The surface covered by this nanobody was a patch of helices and adjoining loops on a VapC family toxin, from a type II toxin-antitoxin system of Phyllobacteriaceae. It combined hydrophobic side chains with charged ones, many of them acidic.

Target sequence: MKTLIDSNVIIDVINDTRHADAVIAMIRSESMADRSAVNPIVWSEVAPEFANGDDQQRFFSDLNLARVDLPFEAAREAGIAHFRYRQAGGTRTRTLPDFLIGAHAAVAGYAILTRDVAVYRHYFPGVELLVPGGEIR

Starting binder sequence: QVQLVESGGGLVQVGGSLRLSCVVSGSSFRVNTPGWYRQAPGKRREMVADINFLGKTNYAGSVKGRFTISRDNAKKTSYLQMNNVKPEDTGVYYCRLSSKGEYWGQGTQVTVSS

Predicted starting complex, target first:
């Protein structure tokens, strides 16, 4: 089973936060090595952390994180889930990218490595969530 | 603010050795890829070596086997060990760091003489 890596844990590695070692160790673990990926949404969200595209590509290649395309089915599911969030009184602080990442994992049968589980747990409950340094739930 | 300070340049005899250092301040050092570039008079700046946050190194073909890049994350420093230097190694050596922007040191002159 592949794992999608969320932006917040990539940012932890880039900024060398207290979570960086745990994220790197998990991505390089036997269970996740060469089975982890990023999608265009995460790629876009972290792009400002790099001086240019070559540096960005090298960072992800060094971690053996494959690039996977966002399926149109996932884009549709994300739009539907985001609409339900807004209809349920959701604020403008939860934007479409969170739902795109969750829907991608749900459609493709991927787990997600993330520190922020709230949207995924609520709107994509069938998706396995991995948290640096521990399991969720 | 990110600042890069090179040191260790100077005059070295053909076949000799020299160690360059680059100290980084004002940013996280661990996850960037420190690198060394050089520029000879009348030529374009070229990559010499870099080293990623996992310790993986890359070298220009012209220096492979003679130069060694290393890093010390605690000191936020990268090193370029130059062994068996040749006249072609003469130039200004620049330390580079890629982060939210691209940062360069002022450069340090290396001159190889017979």
């Amino acid at each position: 089973m592949k794992t999608l890596i969320d932006s917040n844990v990539i940012i932890d590695v880039i900024n060398d936060t207290r979570h960086a070692d745990a994220v790197i160790a998990m991505i390089r673990s036997e269970s996740m090595a060469d089975r982890s990926a990023v999608n265009p949404i995460v790629w876009s969200e972290v792009a400002p952390e790099f001086a240019n595209g070559d540096d960005q590509q090298r960072f992800f290649s060094d971690l053996n994180l494959a690039r996977v395309d966002l399926p149109f089915e996932a884009a549709r599911e994300a739009g539907i889930a985001h609409f339900r969030y807004r209809q349920a009184g959701g604020t403008r602080t939860r934007t479409l990218p969170d739902f795109l990442i969750g829907a991608h994992a749900a459609v493709a049968g991927y787990a997600i490595l993330t520190r922020d589980v709230a949207v995924y747990r609520h709107y994509f409950p069938g998706v396995e969530l991995l948290v640096p340094g521990g399991e969720i739930r | 603010q990110v600042q890069l300070v090179e040191s260790g340049g100077g005059l070295v005899q053909v076949g000799g050795s020299l160690r360059l250092s680059c100290v980084v301040s004002g940013s996280s050092f661990r996850v960037n890829t420190p690198g060394w570039y050089r520029q000879a008079p009348g030529k374009r700046r070229e990559m010499v070596a870099d080293i990623n946050f996992l310790g993986k190194t890359n070298y220009a073909g012209s220096v492979k086997g003679r130069f060694t890049i290393s890093r010390d994350n605690a000191k936020k420093t990268s090193y370029l060990q130059m062994n068996n230097v040749k006249p072609e190694d003469t130039g200004v050596y620049y330390c580079r760091l890629s982060s939210k922007g691209e940062y360069w040191g002022q450069g340090t002159q290396v001159t190889v003489s017979s």

All structures and outcomes were computed rather than measured, with each substitution judged by how a structure predictor rated the interface. Positions are numbered sequentially along each chain, without an antibody numbering scheme.

## Variant 1: positions 54 and 98

Changing L to N at position 54 and S to D at position 98 was predicted to be harmful relative to the start. In CDR2, L54 had rested against target R28, while S98 in CDR3 had hydrogen-bonded to target D55. The variant could not be placed reliably. Lost hydrophobic contact or repulsion between aspartates may have been responsible.

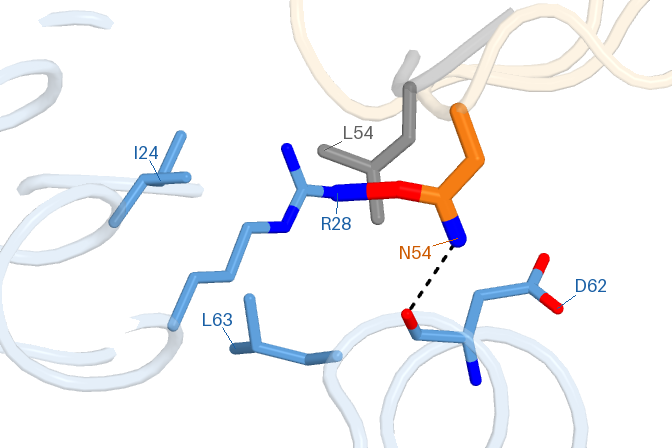
L to N at position 54, with the old side chain gray, the new one orange and target I24, R28, D62 and L63 blue. In every panel, a dashed line is a polar contact in that particular model; only those that persist from model to model count as bonds in the text.

## Variant 2: positions 28, 54 and 102

With S to G at position 28, L to F at position 54 and E to Y at position 102, the binder scored below the start. S28 in CDR1 had grazed target I14, N15 and D16, L54 had met target R28, and E102 in CDR3 had brushed target A51. No dependable pose emerged to show which substitution mattered.

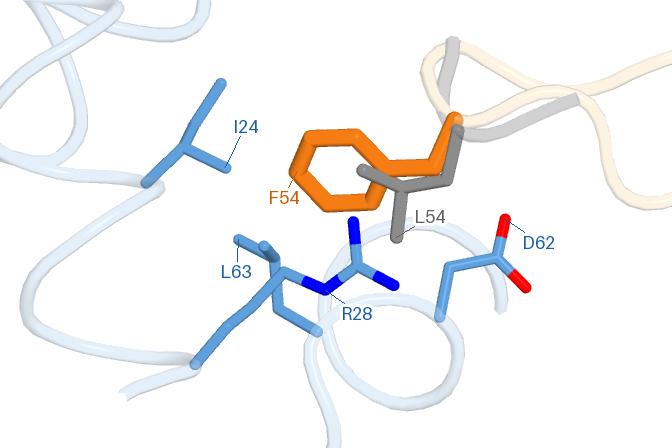
L to F at position 54, beside target I24, R28, D62 and L63.

## Variant 3: positions 28, 30 and 102

The combination of S to G at position 28, R to N at position 30 and E to Y at position 102 scored above the start, and all three were carried forward. In CDR1, G28 made no lasting contact, and N30 replaced the arginine's salt bridges to target D16 and D21 with a hydrogen bond to D16. Y102 lay against target A51 and hydrogen-bonded to target N52 and D55.

Elsewhere, binder F53 reached target V13 and binder K56 paired with target D62, while binder R96 lost its salt bridge to target D55. Tyrosine plausibly suited this acidic edge better than glutamate, though its effect was not isolated.

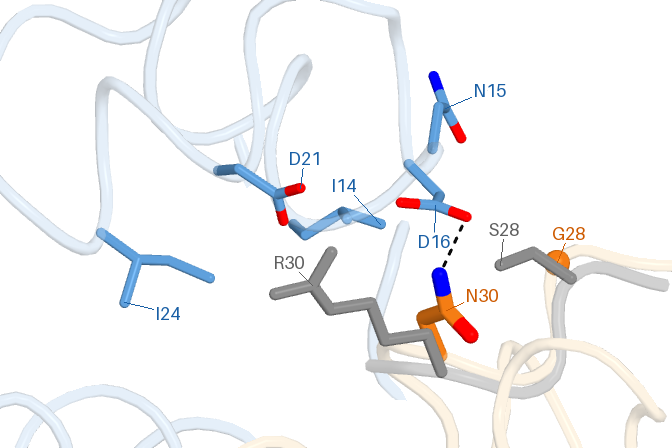
R to N at position 30 and S to G at position 28, with target I14, N15, D16 and D21.

## Variant 4: position 54

On its own, L to F at position 54 scored far below variant 3, the best design so far. The leucine had nestled among target R28, D62 and L63, and with phenylalanine the binder had no convincing placement. The rigid ring may have been too bulky for that arrangement.

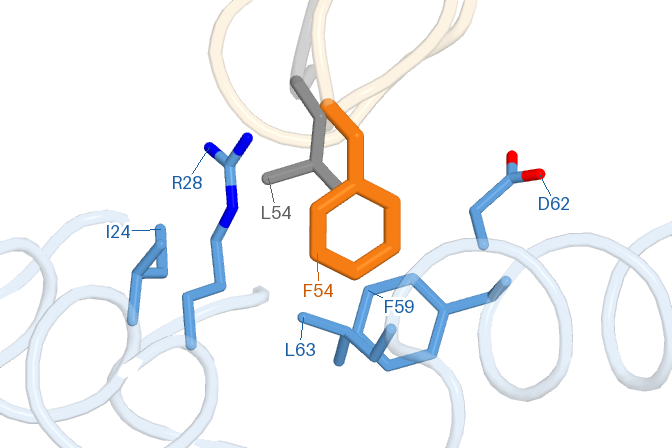
L to F at position 54, among target R28, F59, D62 and L63.

## Variant 5: positions 54 and 98

Pairing L to F at position 54 with S to N at position 98 was predicted to be very harmful compared with variant 3. Besides replacing the leucine that met target R28, D62 and L63, this enlarged the residue hydrogen-bonded to target D55. The pose was again uncertain, with no sign that asparagine compensated for the ring.

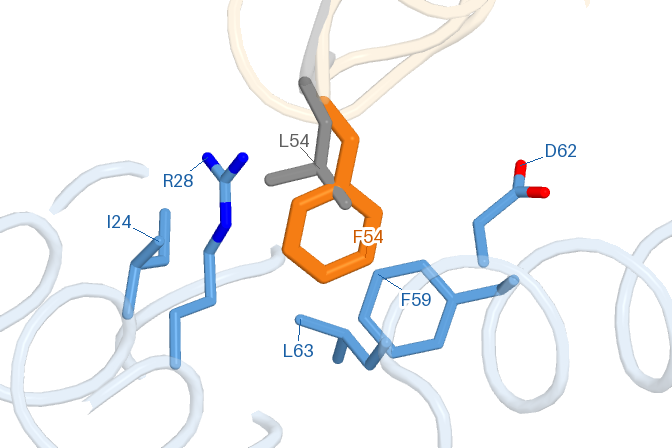
L to F at position 54, shown with target I24, R28, D62 and L63.

## Variant 6: positions 32 and 54

Together, N to D at position 32 and L to F at position 54 were predicted to be helpful relative to variant 3, giving a new best design so far. The binder shifted on the target. In CDR1, D32 touched target F59, where the asparagine had lacked a stable partner. F54 lay against target M32, L63 and N64, leaving the leucine's contacts with target R28 and D62.

Binder F53 now met target R28, and binder T33 hydrogen-bonded to target D62. Binder V31 exchanged target I14 for I24, and binder N30 let go of target D16. Only position 32 distinguished this design from variant 4, so aspartate apparently made the ring acceptable, perhaps by favoring the shifted pose. It was never tried with L54.

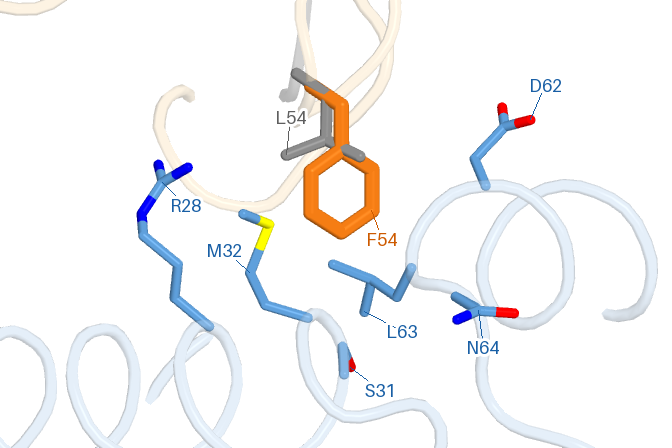
L to F at position 54, with target R28, S31, M32, L63 and N64.

## Variant 7: positions 28, 58 and 98

A variant carrying G to T at position 28, N to Y at position 58 and S to A at position 98 scored far below variant 6. In that design, binder G28 shared a backbone hydrogen bond with target I14, binder S98 touched target F59, and N58 in CDR2 had no consistent partner. Branched threonine might have disturbed the backbone contact, but without a reliable pose the cause stayed open.

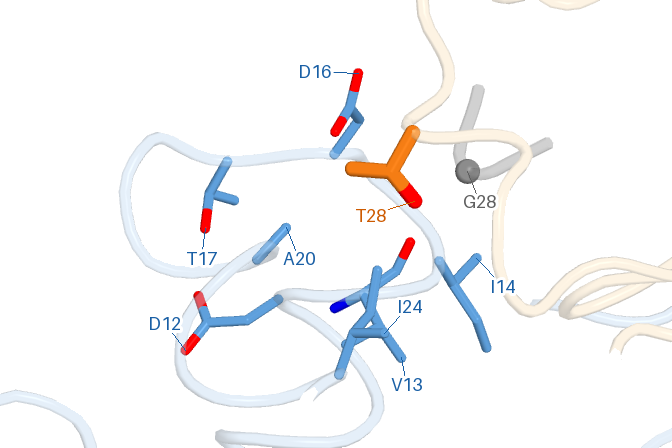
G to T at position 28, near target V13, I14, D16 and I24.

## Variant 8: positions 53 and 96

Substituting F to H at position 53 and R to H at position 96 was predicted to do considerable harm to variant 6. Binder F53 had sat against target I24, R28 and L63, and R96 in CDR3 had regained its salt bridge to target D55. Histidine is more polar than phenylalanine and usually uncharged, so it could have weakened both interactions, although the modelled complex was too uncertain to confirm this.

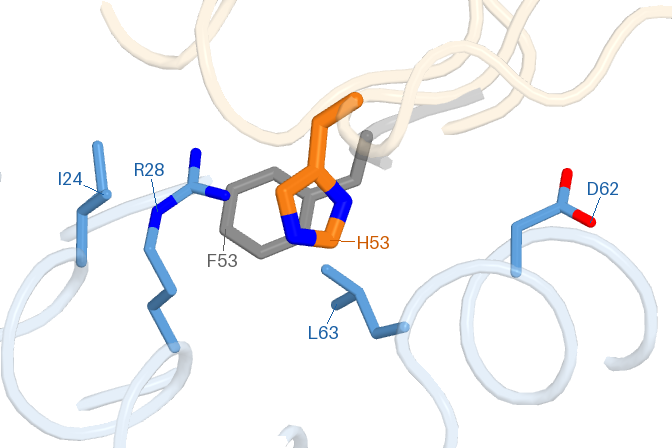
F to H at position 53, with target I24, R28, D62 and L63.

## Variant 9: position 99

The single substitution S to E at position 99 scored far below the best design so far. This CDR3 serine had fitted against target I14, F50 and F59, and no trustworthy pose remained after the change. A longer, charged side chain was probably difficult to bury among those hydrophobic residues.

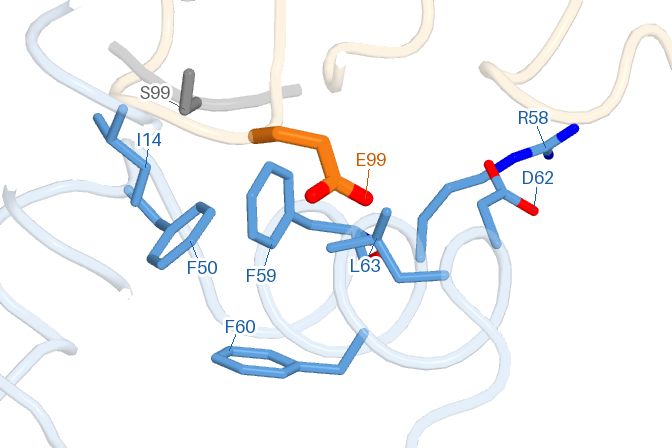
S to E at position 99, beside target I14, F50 and F59.

## Variant 10: positions 53, 99 and 102

Combining F to M at position 53, S to D at position 99 and Y to E at position 102 was predicted to be strongly harmful against variant 6. The binder gave up the ring touching target I24, R28 and L63 and the ring touching target A51, and its placement became unclear. As in variant 9, an acid at position 99 may have been costly, but it could not be blamed alone.

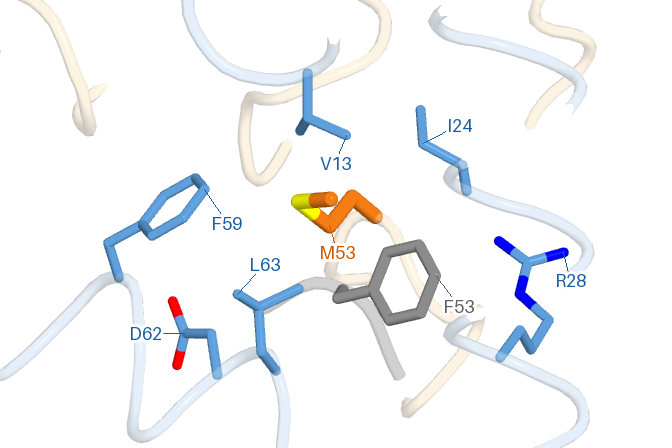
F to M at position 53, among target I24, R28, F59 and L63.

## Variant 11: positions 27, 50 and 52

With S to W at position 27, D to G at position 50 and N to F at position 52, the design scored far below variant 6. S27 in CDR1 had only skimmed target I14 and D16. In CDR2, D50 had formed a salt bridge with target R58, and N52 had touched target D62. No clear pose resulted, possibly because a charge pair was removed or because large rings crowded polar sites.

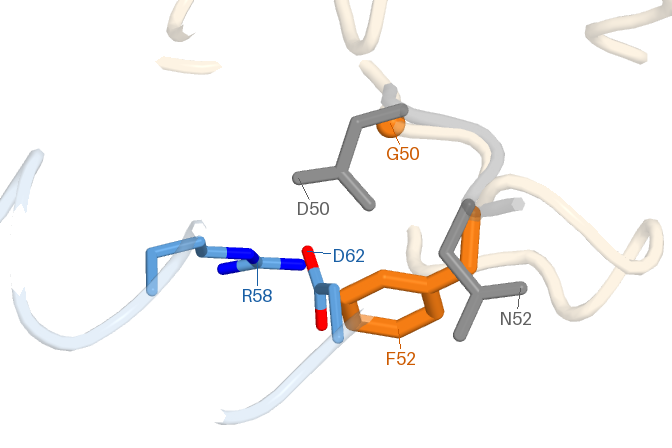
N to F at position 52 and D to G at position 50, with target R58 and D62.

## Variant 12: position 27

Changing only S to L at position 27 was predicted to be very harmful relative to variant 6. The leucine leaned on target N15, replacing the serine's faint contacts with target I14 and D16, while binder S99 lost touch with target F50. These modest changes did not explain so large a drop.

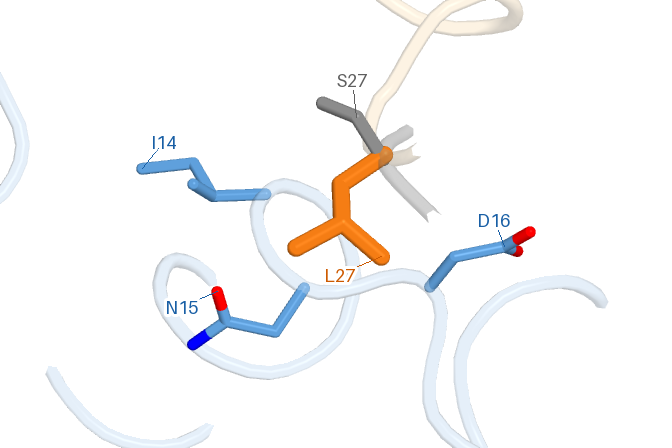
S to L at position 27, next to target I14, N15 and D16.

## Variant 13: position 100

The charge reversal K to E at position 100 scored far below the best design so far. This CDR3 lysine had touched target I14, hydrogen-bonded to target N15, and held target E49 through both a salt bridge and a backbone hydrogen bond. With glutamate, the binder found no credible placement, plausibly because target E49 repelled it.

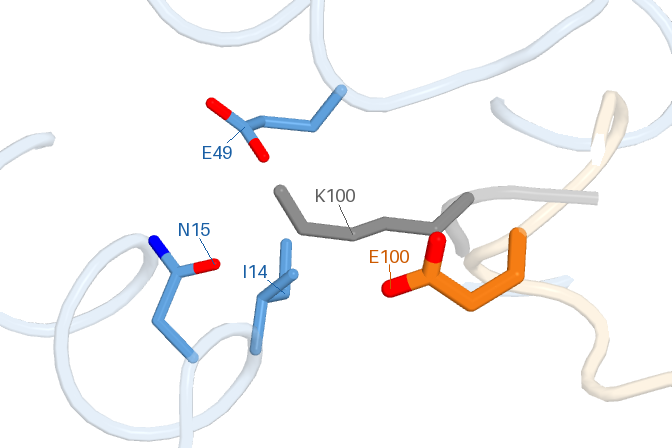
K to E at position 100, with target I14, N15 and E49.

## Variant 14: positions 28, 33 and 98

Taken together, G to P at position 28, T to V at position 33 and S to R at position 98 were predicted to be highly harmful to variant 6. Binder P28 touched target V13, D16 and I24 but lacked glycine's backbone hydrogen bond to target I14. Binder V33, having no hydroxyl, lost the hydrogen bond to target D62. Binder R98 paired with that aspartate but also pressed against the like-charged target R58. Lost hydrogen bonds and repulsion may have outweighed the new contacts.

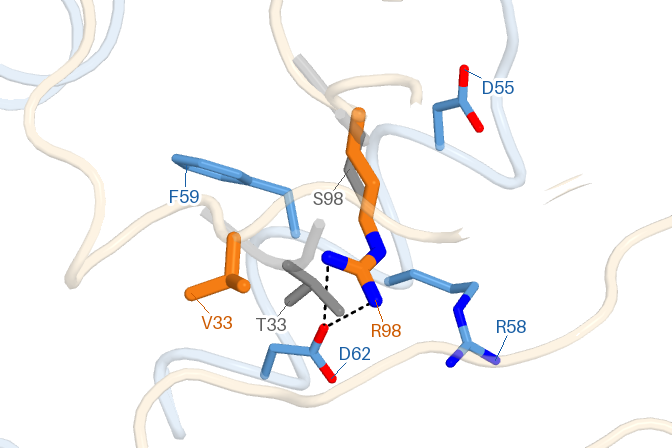
S to R at position 98 and T to V at position 33, with target D55, R58, F59 and D62.

## Variant 15: positions 28 and 98

The pair G to S at position 28 and S to Q at position 98 scored far below variant 6. Both enlarged small binder residues that had lain close to the target, at I14 and F59 respectively. The pose was unresolved, so crowding at either site was only a possible explanation.

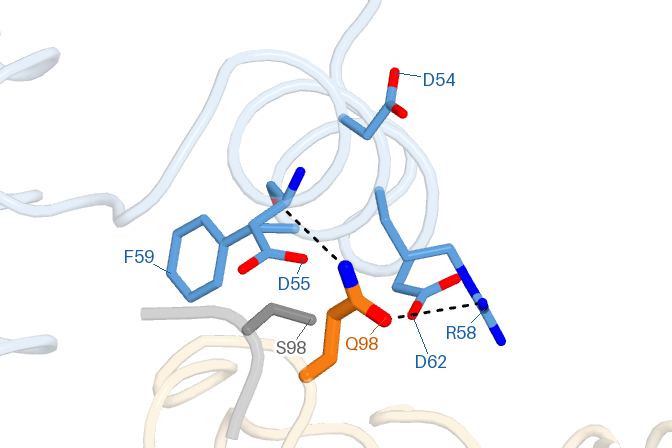
S to Q at position 98, near target D55, R58, F59 and D62.

## Variant 16: positions 53, 54 and 96

Introducing F to Y at position 53, F to Y at position 54 and R to L at position 96 was predicted to be severely harmful compared with variant 6. Hydroxyls were added to rings that had met target I24, M32 and L63, and the charge that had paired with target D55 was removed. Burying polar groups or losing the salt bridge could each have hurt, and there was no reliable structure to separate them.

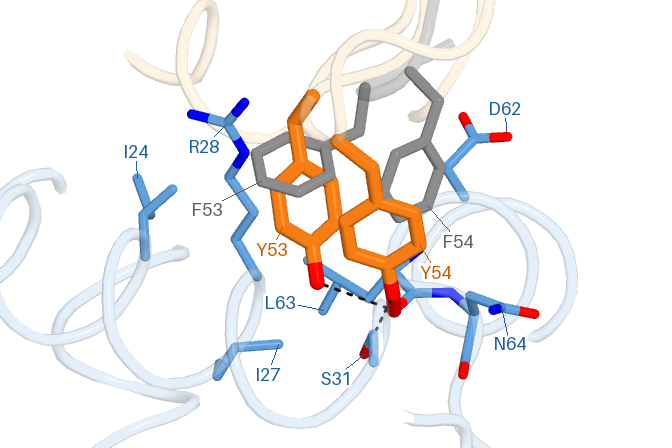
F to Y at positions 53 and 54, with target I24, R28, S31, L63 and N64.

## Variant 17: position 100

The lone substitution K to A at position 100 scored above variant 6 and was kept. Alanine retained none of the lysine's contacts with target I14, N15 and E49. Nearby, binder S98 gained contact with target D55, and binder S99 lost target F50. The contacts did not readily explain the gain. Perhaps lysine's interactions failed to repay the cost of fixing a long, charged chain in place, while alanine avoided both that cost and glutamate's repulsion.

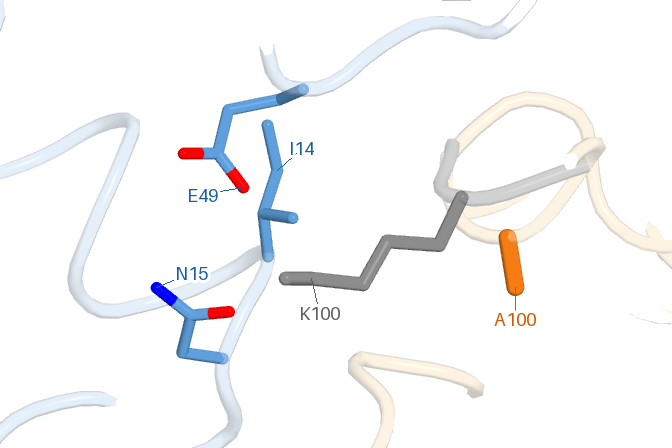
K to A at position 100, with target I14, N15 and E49.

## The resulting design

Variant 17 was the best overall, scoring far above the start with a confidently predicted interface. It carried S to G at position 28, R to N at 30, N to D at 32, L to F at 54, K to A at 100 and E to Y at 102.

Final binder sequence: QVQLVESGGGLVQVGGSLRLSCVVSGSGFNVDTPGWYRQAPGKRREMVADINFFGKTNYAGSVKGRFTISRDNAKKTSYLQMNNVKPEDTGVYYCRLSSAGYYWGQGTQVTVSS

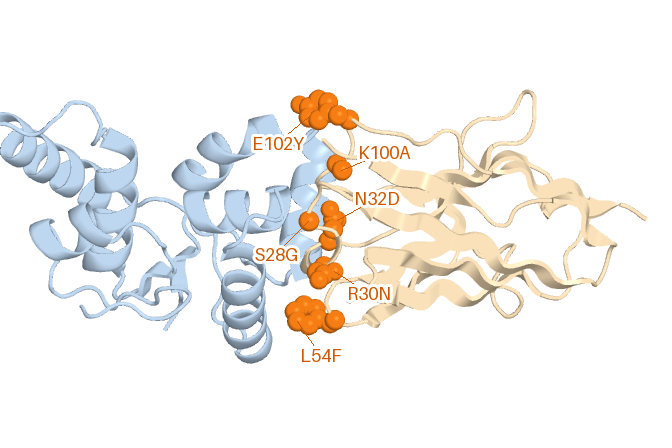
The whole final complex, with the target pale blue, the binder pale orange and side chains that differ from the start as orange spheres.

## What this target wants

The predictions favored a hydrophobic center, with binder V31, F53 and F54 covering target V13, I24, M32, F59 and L63. Binder F54 was favored only alongside D32, so the two are best kept together. Around that center, the binder's T33 hydroxyl engaged target D62, its R96 and framework K76 paired with target D55 and D16 respectively, and its Y102 hydrogen-bonded to the backbone of target P48 and F50.

Small residues were preferred at binder positions 27, 28 and 98 to 100, although the evidence for 28 and 98 came only from combined substitutions. The same caution applies to keeping binder F53 and R96. The clearest things to avoid, each predicted to be very harmful as a single substitution, were leucine at 27, glutamate at 99 or 100, and phenylalanine at 54 without aspartate at 32.